# Designing an antibody Fv against a DUF5615 protein

The target was a DUF5615 domain-containing protein from the Bacteroidota/Chlorobiota group: MKILLDENLPKKLKADFGTEHEVKTVRDMGWLGKKNGEILGLIVFNGFDYFVTIDKNLRFQQNLDRIELKIFLLLAKNNRRETLQVLVEKIKERIQEGNLQKLNEIS

The starting Fv, numbered sequentially along each chain, was: VH: QVQLQESGAEVMKPGASVKISCKATGYDITEGLLEWVKQRPGHGLEWIGEINVGFDYIYYNEKFKGKATFTADTSSNTAYMQLSSLTSEDSAVYYCARVKDGTTYWGQGTTLTVSS VL: DIELTQSPATLSVTPGDSVSLSCRASQSVYDLLHWYQQKSHESPRLLIKYASKLLSGIPSRFSGSGSGTDFTLSINSVETEDFGMYFCQQVLSYPFTFGGGTKLEIK

Co-folded model of the target and the binder:
């Protein structure tokens, strides 16, 4: 599965997904400063399956049904890797189960 | 199989209001977007707006604000569009369409005729 | 509003001909463009999403290309069932406008 991490997540979180998934960040892709429509088009073109964010950004929510992307929203008290690692394990379990919504809250 | 069944053709007088229904079968209307489109001969297709029942979200094309009102009844799995203060320019075929993962599924269309 | 200009307005062909229909956007829509077919007295039918992704059940003689502002729908060896109207629609930003259409008719 191909996973895009939001720019505000710790860069080291990529390793916590293991080797079974292709994980990129918005920064890895060079998409910093792009408008929402640009990013959505690029997400579709590059074949990303999942987007992971801690920011409850409603702009993606309005467009979810117009693209084939599923969102994992991390509900955490802070943005530290130690806190988020537990949630990454839950994401991997949810992907294995295969019963996902367009927006999936992970806590 | 996803199906959208719209209400039957309407003939209305100027100044009246009409409520067009769009009954969904094969999916729950709280899943995905539902949009409305107007088609007049010689004017092509016009996007009226969208409703996301599951997120309680509506957006109207500015051209149709005050003209169109979207509602839904989850118990009957039916979406509605009301058109107010009808004029001859409202004479058209109106479609509802489901949007899911970029794919669209269309109703059969409702013909509205507004004549004096 | 993003304006979509389709050309030609009418295209008269014989079954077996190959054709190309143009859609030009007033500003970049990236790959967020759809193609629809509409036959007389029928609802629009989605043929291609995201400029080039052919929907399941659509004949392989249909293809889409382009990105940014210039898009093409191609029909390789037109069949009698292909005659009708063709519309493009952008799904980048509100309102999600349609092009004026191209009528494909028998010569």
């Amino acid at each position: 599965m191909k996973i895009l991490l939001d720019e505000n997540l710790p860069k080291k979180l990529k390793a916590d997904f293991g080797t079974e998934h292709e994980v990129k960040t918005v920064r890895d892709m060079g998409w910093l400063g792009k408008k929402n429509g640009e990013i959505l088009g690029l997400i579709v073109f590059n074949g990303f399956d999942y987007f992971v964010t801690i920011d409850k950004n409603l702009r993606f929510q309005q467009n979810l049904d117009r693209i084939e992307l599923k969102i994992f929203l991390l509900l955490a008290k802070n943005n530290r890797r130690e806190t988020l690692q537990v949630l990454v394990e839950k994401i991997k379990e949810r992907i294995q189960e295969g019963n996902l919504q367009k927006l999936n809250e992970i806590s | 199989q996803v199906q959208l069944q719209e209400s039957g053709a309407e003939v209305m007088k100027p100044g009246a209001s009409v409520k067009i229904s769009c009954k969904a079968t094969g999916y729950d209307i709280t899943e995905g977007l539902l949009e409305w489109v107007k088609q007049r001969p010689g004017h092509g297709l016009e996007w009226i707006g969208e409703i996301n029942v599951g997120f309680d979200y509506i957006y109207y094309n500015e051209k149709f604000k005050g003209k169109a009102t979207f509602t839904a009844d989850t118990s009957s799995n039916t979406a509605y569009m009301q058109l107010s203060s009808l004029t001859s320019e409202d004479s058209a075929v109106y479609y509802c369409a489901r949007v899911k993962d970029g794919t669209t599924y269309w109703g059969q269309g409702t013909t509205l005729t507004v004549s004096s | 509003d993003i304006e979509l200009t389709q050309s030609p307005a009418t295209l008269s062909v014989t079954p077996g001909d190959s054709v190309s229909l143009s859609c030009r956007a007033s500003q970049s829509v990236y790959d967020l463009l759809h193609w629809y077919q509409q036959k007389s007295h029928e609802s629009p039918r989605l043929l291609i999403k995201y400029a080039s992704k052919l929907l399941s059940g659509i004949p392989s003689r249909f293809s889409g290309s382009g990105s940014g502002t210039d898009f093409t729908l191609s029909i390789n060896s037109v069949e009698t069932e292909d005659f009708g109207m063709y519309f493009c629609q952008q799904v980048l930003s509100y309102p999600f406008t349609f092009g004026g259409g191209t009528k494909l008719e028998i010569k």

Every structure and outcome here is a computed prediction, and none comes from a binding experiment.

1. The first round combined VH E50Q and Y57R in CDR-H2. E50 had formed a salt bridge with target R66, while Y57 rested against target Q62. Predicted affinity increased, and the pair became the baseline. Q50 gave up the salt bridge for hydrogen bonds to target Q62 and N63, and R57 only grazed Q62. Meanwhile, VH N52 gained a hydrogen bond to the Q62 backbone, VL Y94 gained one to N63, and VL V91 settled against R66. An amide, able to both donate and accept hydrogen bonds, plausibly suited this polar loop, though this round alone could not apportion the credit.

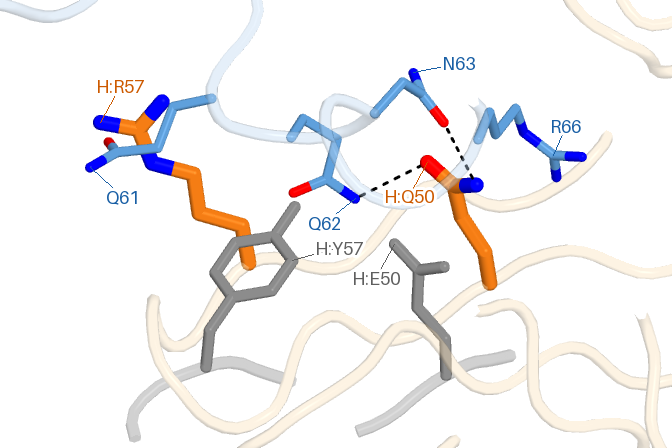
VH E50Q and Y57R by target Q61, Q62, N63 and R66, with old side chains gray, new ones orange and target residues blue. Only one of the repeated predictions is pictured each time, with dashes for its possible hydrogen bonds; only those that persist from model to model count as bonds in the text.

2. VH E35I in CDR-H1 was paired with VH Y59W in CDR-H2. E35 held a salt bridge to target R66, and Y59 lightly brushed target Q62. The predicted effect was strongly negative, so both were dropped. The variant could not be placed reliably on the target. Depriving R66 of its acidic partner was a likely cause, but the bulky tryptophan may also have contributed.

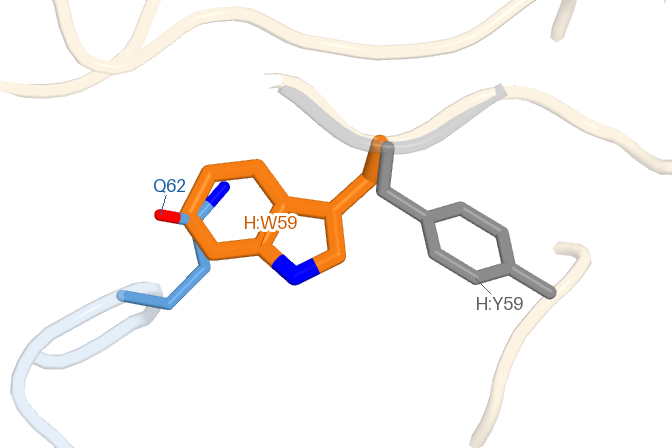
VH Y59W near target Q62, with the variant laid onto the earlier design's pose.

3. VH G32N added a side chain in CDR-H1, where glycine had just reached target D65. The variant was predicted to bind much more weakly and was set aside. No dependable binding arrangement emerged. Glycine fits tight spaces and allows unusual backbone angles, and either property may have mattered here.

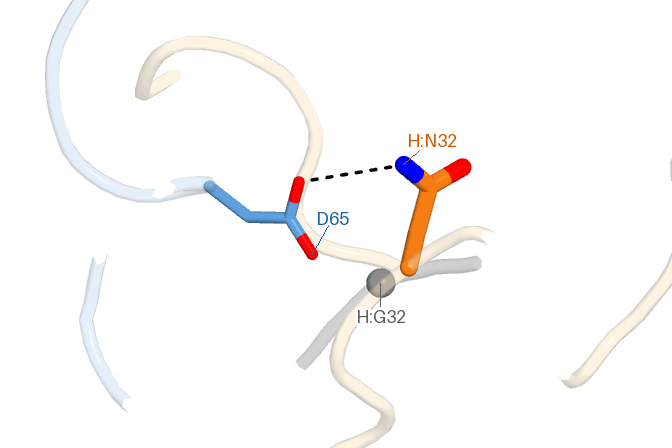
VH G32N beside target D65.

4. In CDR-L1, VL D31T replaced an aspartate that lay against target F45. Predicted binding was improved, and T31 joined the baseline. Threonine kept the same contact, so the gain probably came from its chemistry: a neutral side chain with a methyl group is easier to settle against an aromatic ring than a carboxylate, which prefers water.

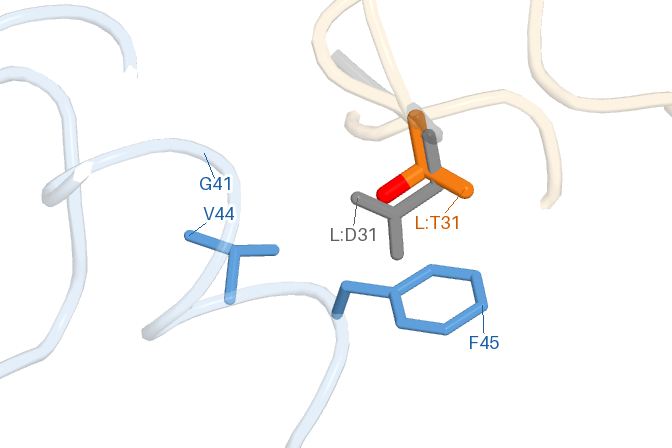
VL D31T with target G41, V44 and F45.

5. VH R57P replaced the arginine that skimmed target Q61 and Q62. This was predicted to destabilize the complex, and arginine stayed. Proline still grazed Q62, while the VH D56 backbone gained a hydrogen bond to that residue and VH Y59 leaned on it. These added contacts did not explain the loss; proline's rigid backbone may have strained CDR-H2.

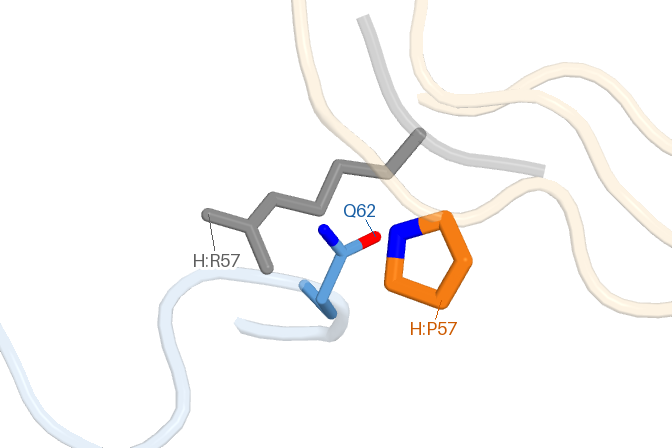
VH R57P near target Q62, with the old binder laid onto the new pose.

6. VH G32V put a branched, nonpolar residue in place of the glycine at the edge of target D65. Predicted affinity decreased sharply, leaving the baseline as it was. Valine made only marginal contact with D65, and VL F96 lost its packing against target N63. Since asparagine had also fared badly, the position seemed to need glycine's smallness or flexibility.

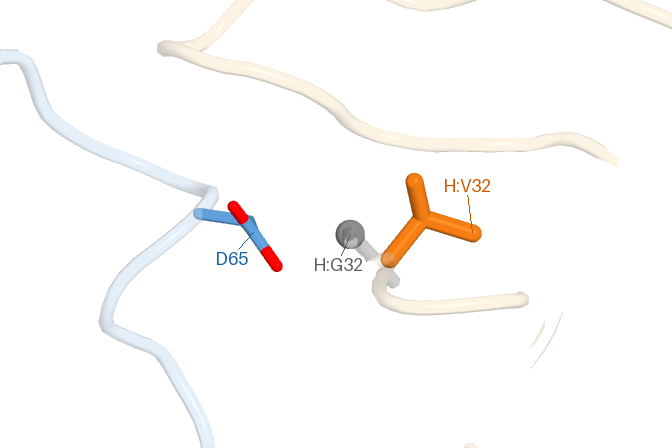
VH G32V beside target D65.

7. VH R57F exchanged the arginine, with its light touch on target Q61 and Q62, for an aromatic ring. Predicted binding was essentially unchanged, and R57 was retained. Phenylalanine found no lasting contact with the target. VH N52 lost its hydrogen bond to the Q62 backbone, and VL Y30 lost its hydrogen bond and packing with target E38. Why those losses cost so little was unclear, but the arginine's charge appeared dispensable.

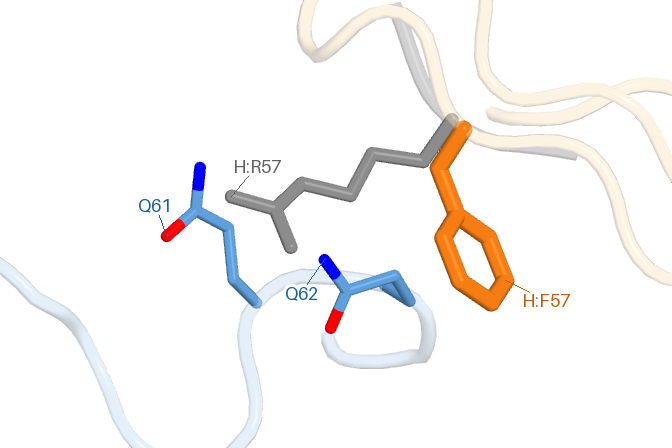
VH R57F near target Q61 and Q62.

8. In CDR-L2, VL K53N shortened and neutralized a lysine that just reached target E68. The predicted effect was negative, so lysine remained. Asparagine had no consistent partner, and the Fv sat differently on the target. Even a loosely placed positive charge may have helped orient it toward E68.

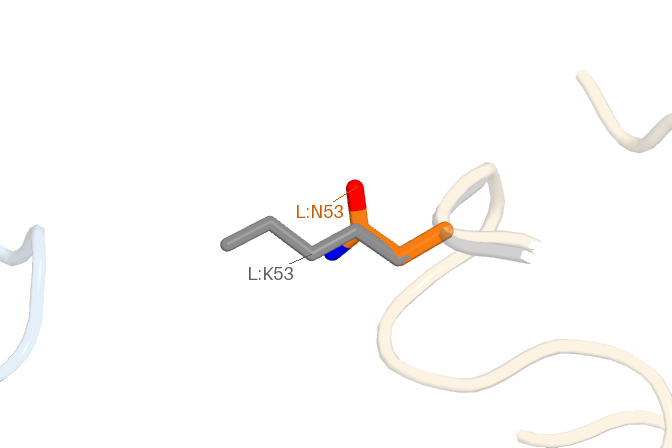
VL K53N, with the old binder laid onto the new pose and no target residue close enough to draw.

9. VH R57Y restored the original tyrosine where arginine had been brushing target Q61 and Q62. Predicted affinity stayed about the same, and the baseline kept R57. Tyrosine again packed against Q62, to no evident advantage. Because this undid half of the first round at no clear cost, it pointed to VH E50Q as the source of that gain.

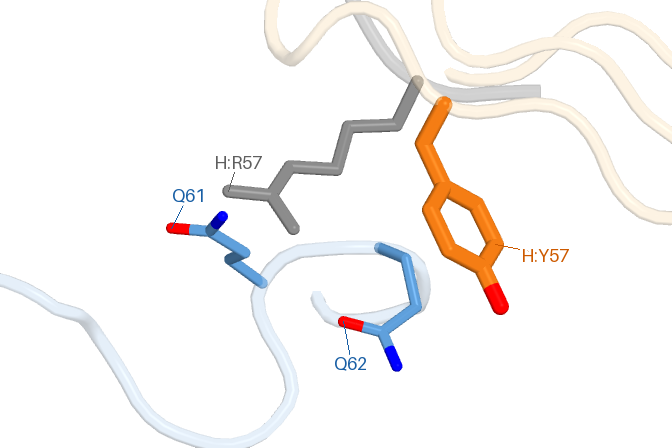
VH R57Y near target Q61 and Q62.

10. VL F96T removed a CDR-L3 ring that pressed against target N63 and R66. The replacement was predicted to destabilize the complex severely and was discarded. Its position on the target was too uncertain to read contacts from. Threonine was probably too small to replace the broad surface that had supported both residues.

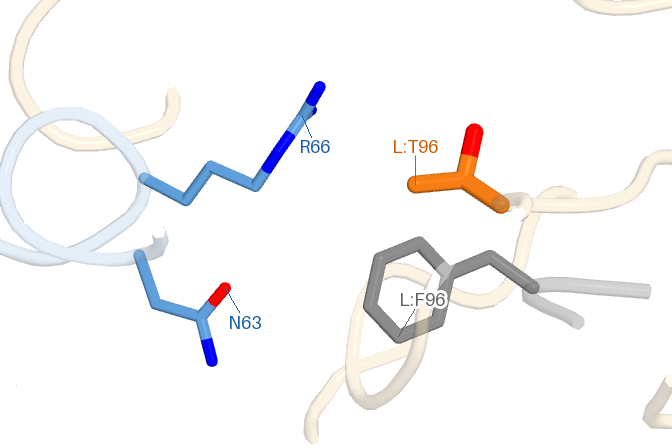
VL F96T with target N63 and R66.

11. Also in CDR-L3, VL L92K replaced a leucine that made glancing contact with target G37, E38 and G41. Predicted binding was greatly reduced, and leucine was kept. Lysine grazed G37 and E38 but formed no salt bridge with the glutamate. Such faint contacts hardly accounted for the size of the loss, though an unpaired charge against this glycine-bearing helix face may have been costly.

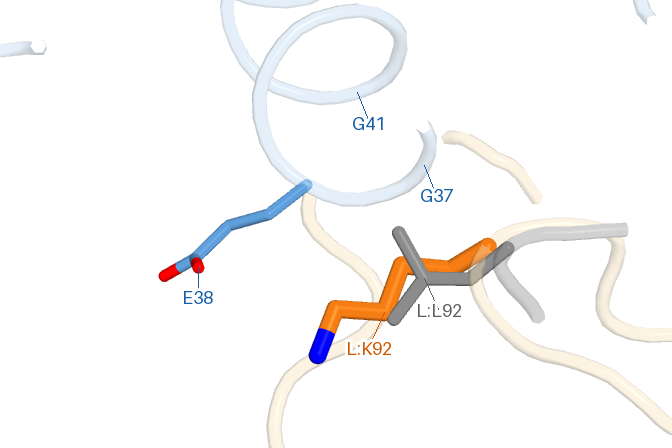
VL L92K facing target G37, E38 and G41.

12. VH Q50T shortened the glutamine that packed against target Q62 and hydrogen-bonded to both Q62 and N63. The variant was predicted to bind far more weakly, so Q50 stayed. No convincing complex was modelled. Glutamate and glutamine had both reached the target from here, suggesting that the shorter, branched threonine fell short despite being polar.

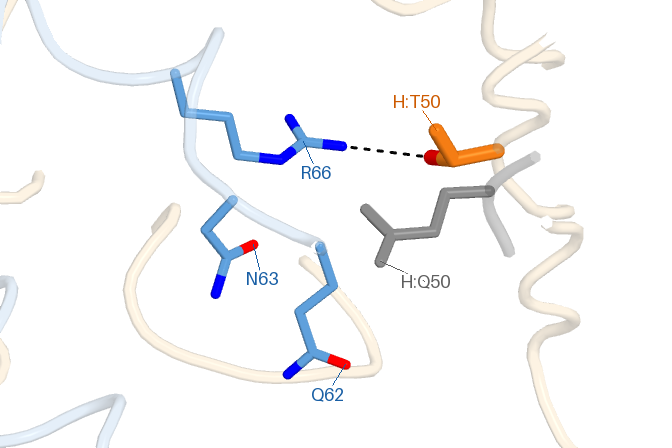
VH Q50T with target Q62, N63 and R66.

13. In CDR-L1, VL L32M replaced a leucine nestled against target G41 and V44. This was predicted to stabilize the complex, and M32 entered the baseline. Methionine preserved those contacts and extended to target I67, while nearby VL Y30 gained packing against target F45. The longer, unbranched side chain probably filled this hydrophobic patch more fully.

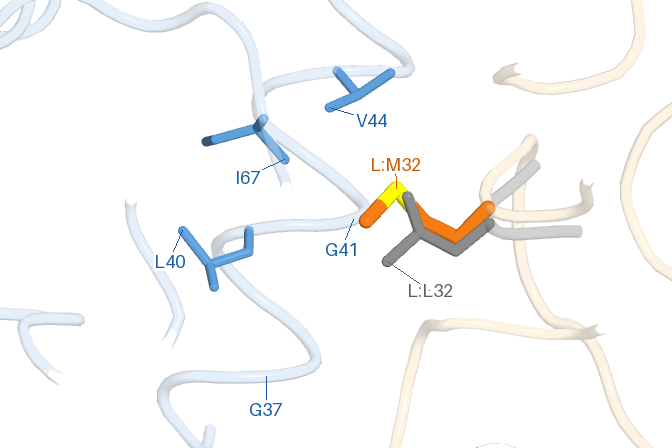
VL L32M among target G37, L40, G41, V44 and I67.

14. VH D101K reversed a charge in CDR-H3. The aspartate formed a salt bridge with target K102, packed against target E68 and shared a backbone hydrogen bond with target D65, whose like charge lay close by. Predicted affinity decreased, and D101 was retained. Lysine kept the backbone bond and the E68 contact, but the salt bridge vanished, as did the packing of VL M32 on target I67 and of VL Y50 on E68. Pairing with K102 apparently outweighed any repulsion from D65.

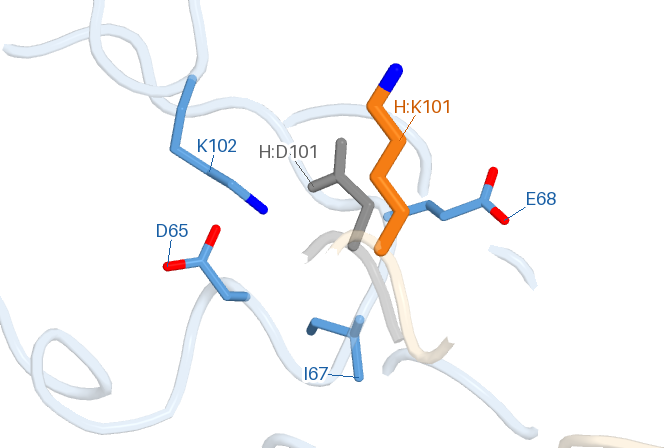
VH D101K with target D65, I67, E68 and K102.

15. VL Y94F removed the hydroxyl from a CDR-L3 tyrosine that hydrogen-bonded to target N63. Predicted binding was reduced, and tyrosine stayed. Phenylalanine still lay against N63 but could not make the bond, which suggested that this partner needed a polar group as well as a surface to rest on.

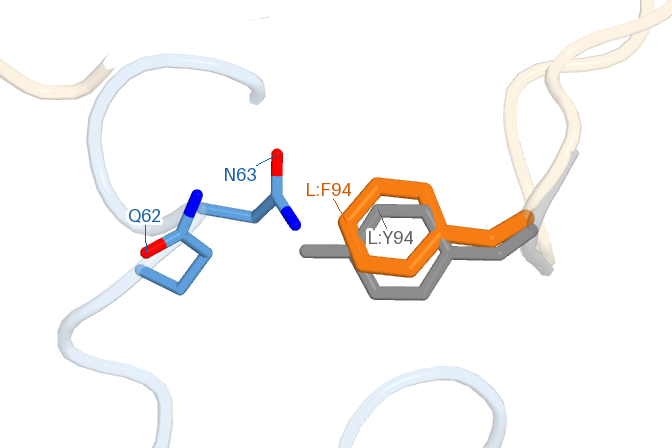
VL Y94F near target Q62 and N63.

The best design overall was the baseline from round 13, carrying VH E50Q and Y57R with VL D31T and L32M. It was predicted to bind much more tightly than the starting Fv, through a confidently modelled interface.

Its sequence was: VH: QVQLQESGAEVMKPGASVKISCKATGYDITEGLLEWVKQRPGHGLEWIGQINVGFDRIYYNEKFKGKATFTADTSSNTAYMQLSSLTSEDSAVYYCARVKDGTTYWGQGTTLTVSS VL: DIELTQSPATLSVTPGDSVSLSCRASQSVYTMLHWYQQKSHESPRLLIKYASKLLSGIPSRFSGSGSGTDFTLSINSVETEDFGMYFCQQVLSYPFTFGGGTKLEIK

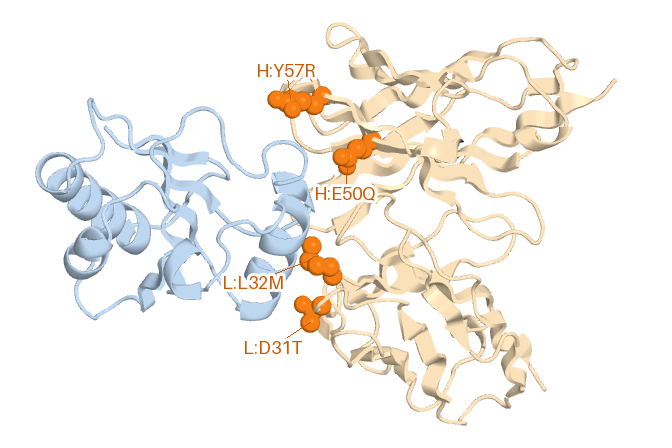
The whole final complex, with the target pale blue, the binder pale orange and side chains that differ from the start as orange spheres.

Along the target's Q61 to N63 loop, the predictions favored polar groups with enough reach: glutamine at VH 50 and the tyrosine hydroxyl at VL 94, joined in the model by VH N52. Target R66 was held by the acidic VH E35 and enclosed by VH V99, VL V91 and VL F96, where shrinking the aromatic ring was very costly.

On the helix bearing target G41, V44 and F45, the predictions favored uncharged packing: threonine at VL 31 and a flexible methionine at VL 32, alongside VL Y30 and Y50. Charges belonged where they had partners, with VH D101 facing target K102 and VL K49 and K53 facing target E68. Target D65 paired with VH K100 and made backbone hydrogen bonds to VH G32, D101 and G102.

VH 57 accepted arginine, tyrosine or phenylalanine about equally, but proline was disfavored. The predictions also argued against adding a side chain at VH G32, shortening VH Q50, placing lysine at VL 92 and reversing the charge at VH 101.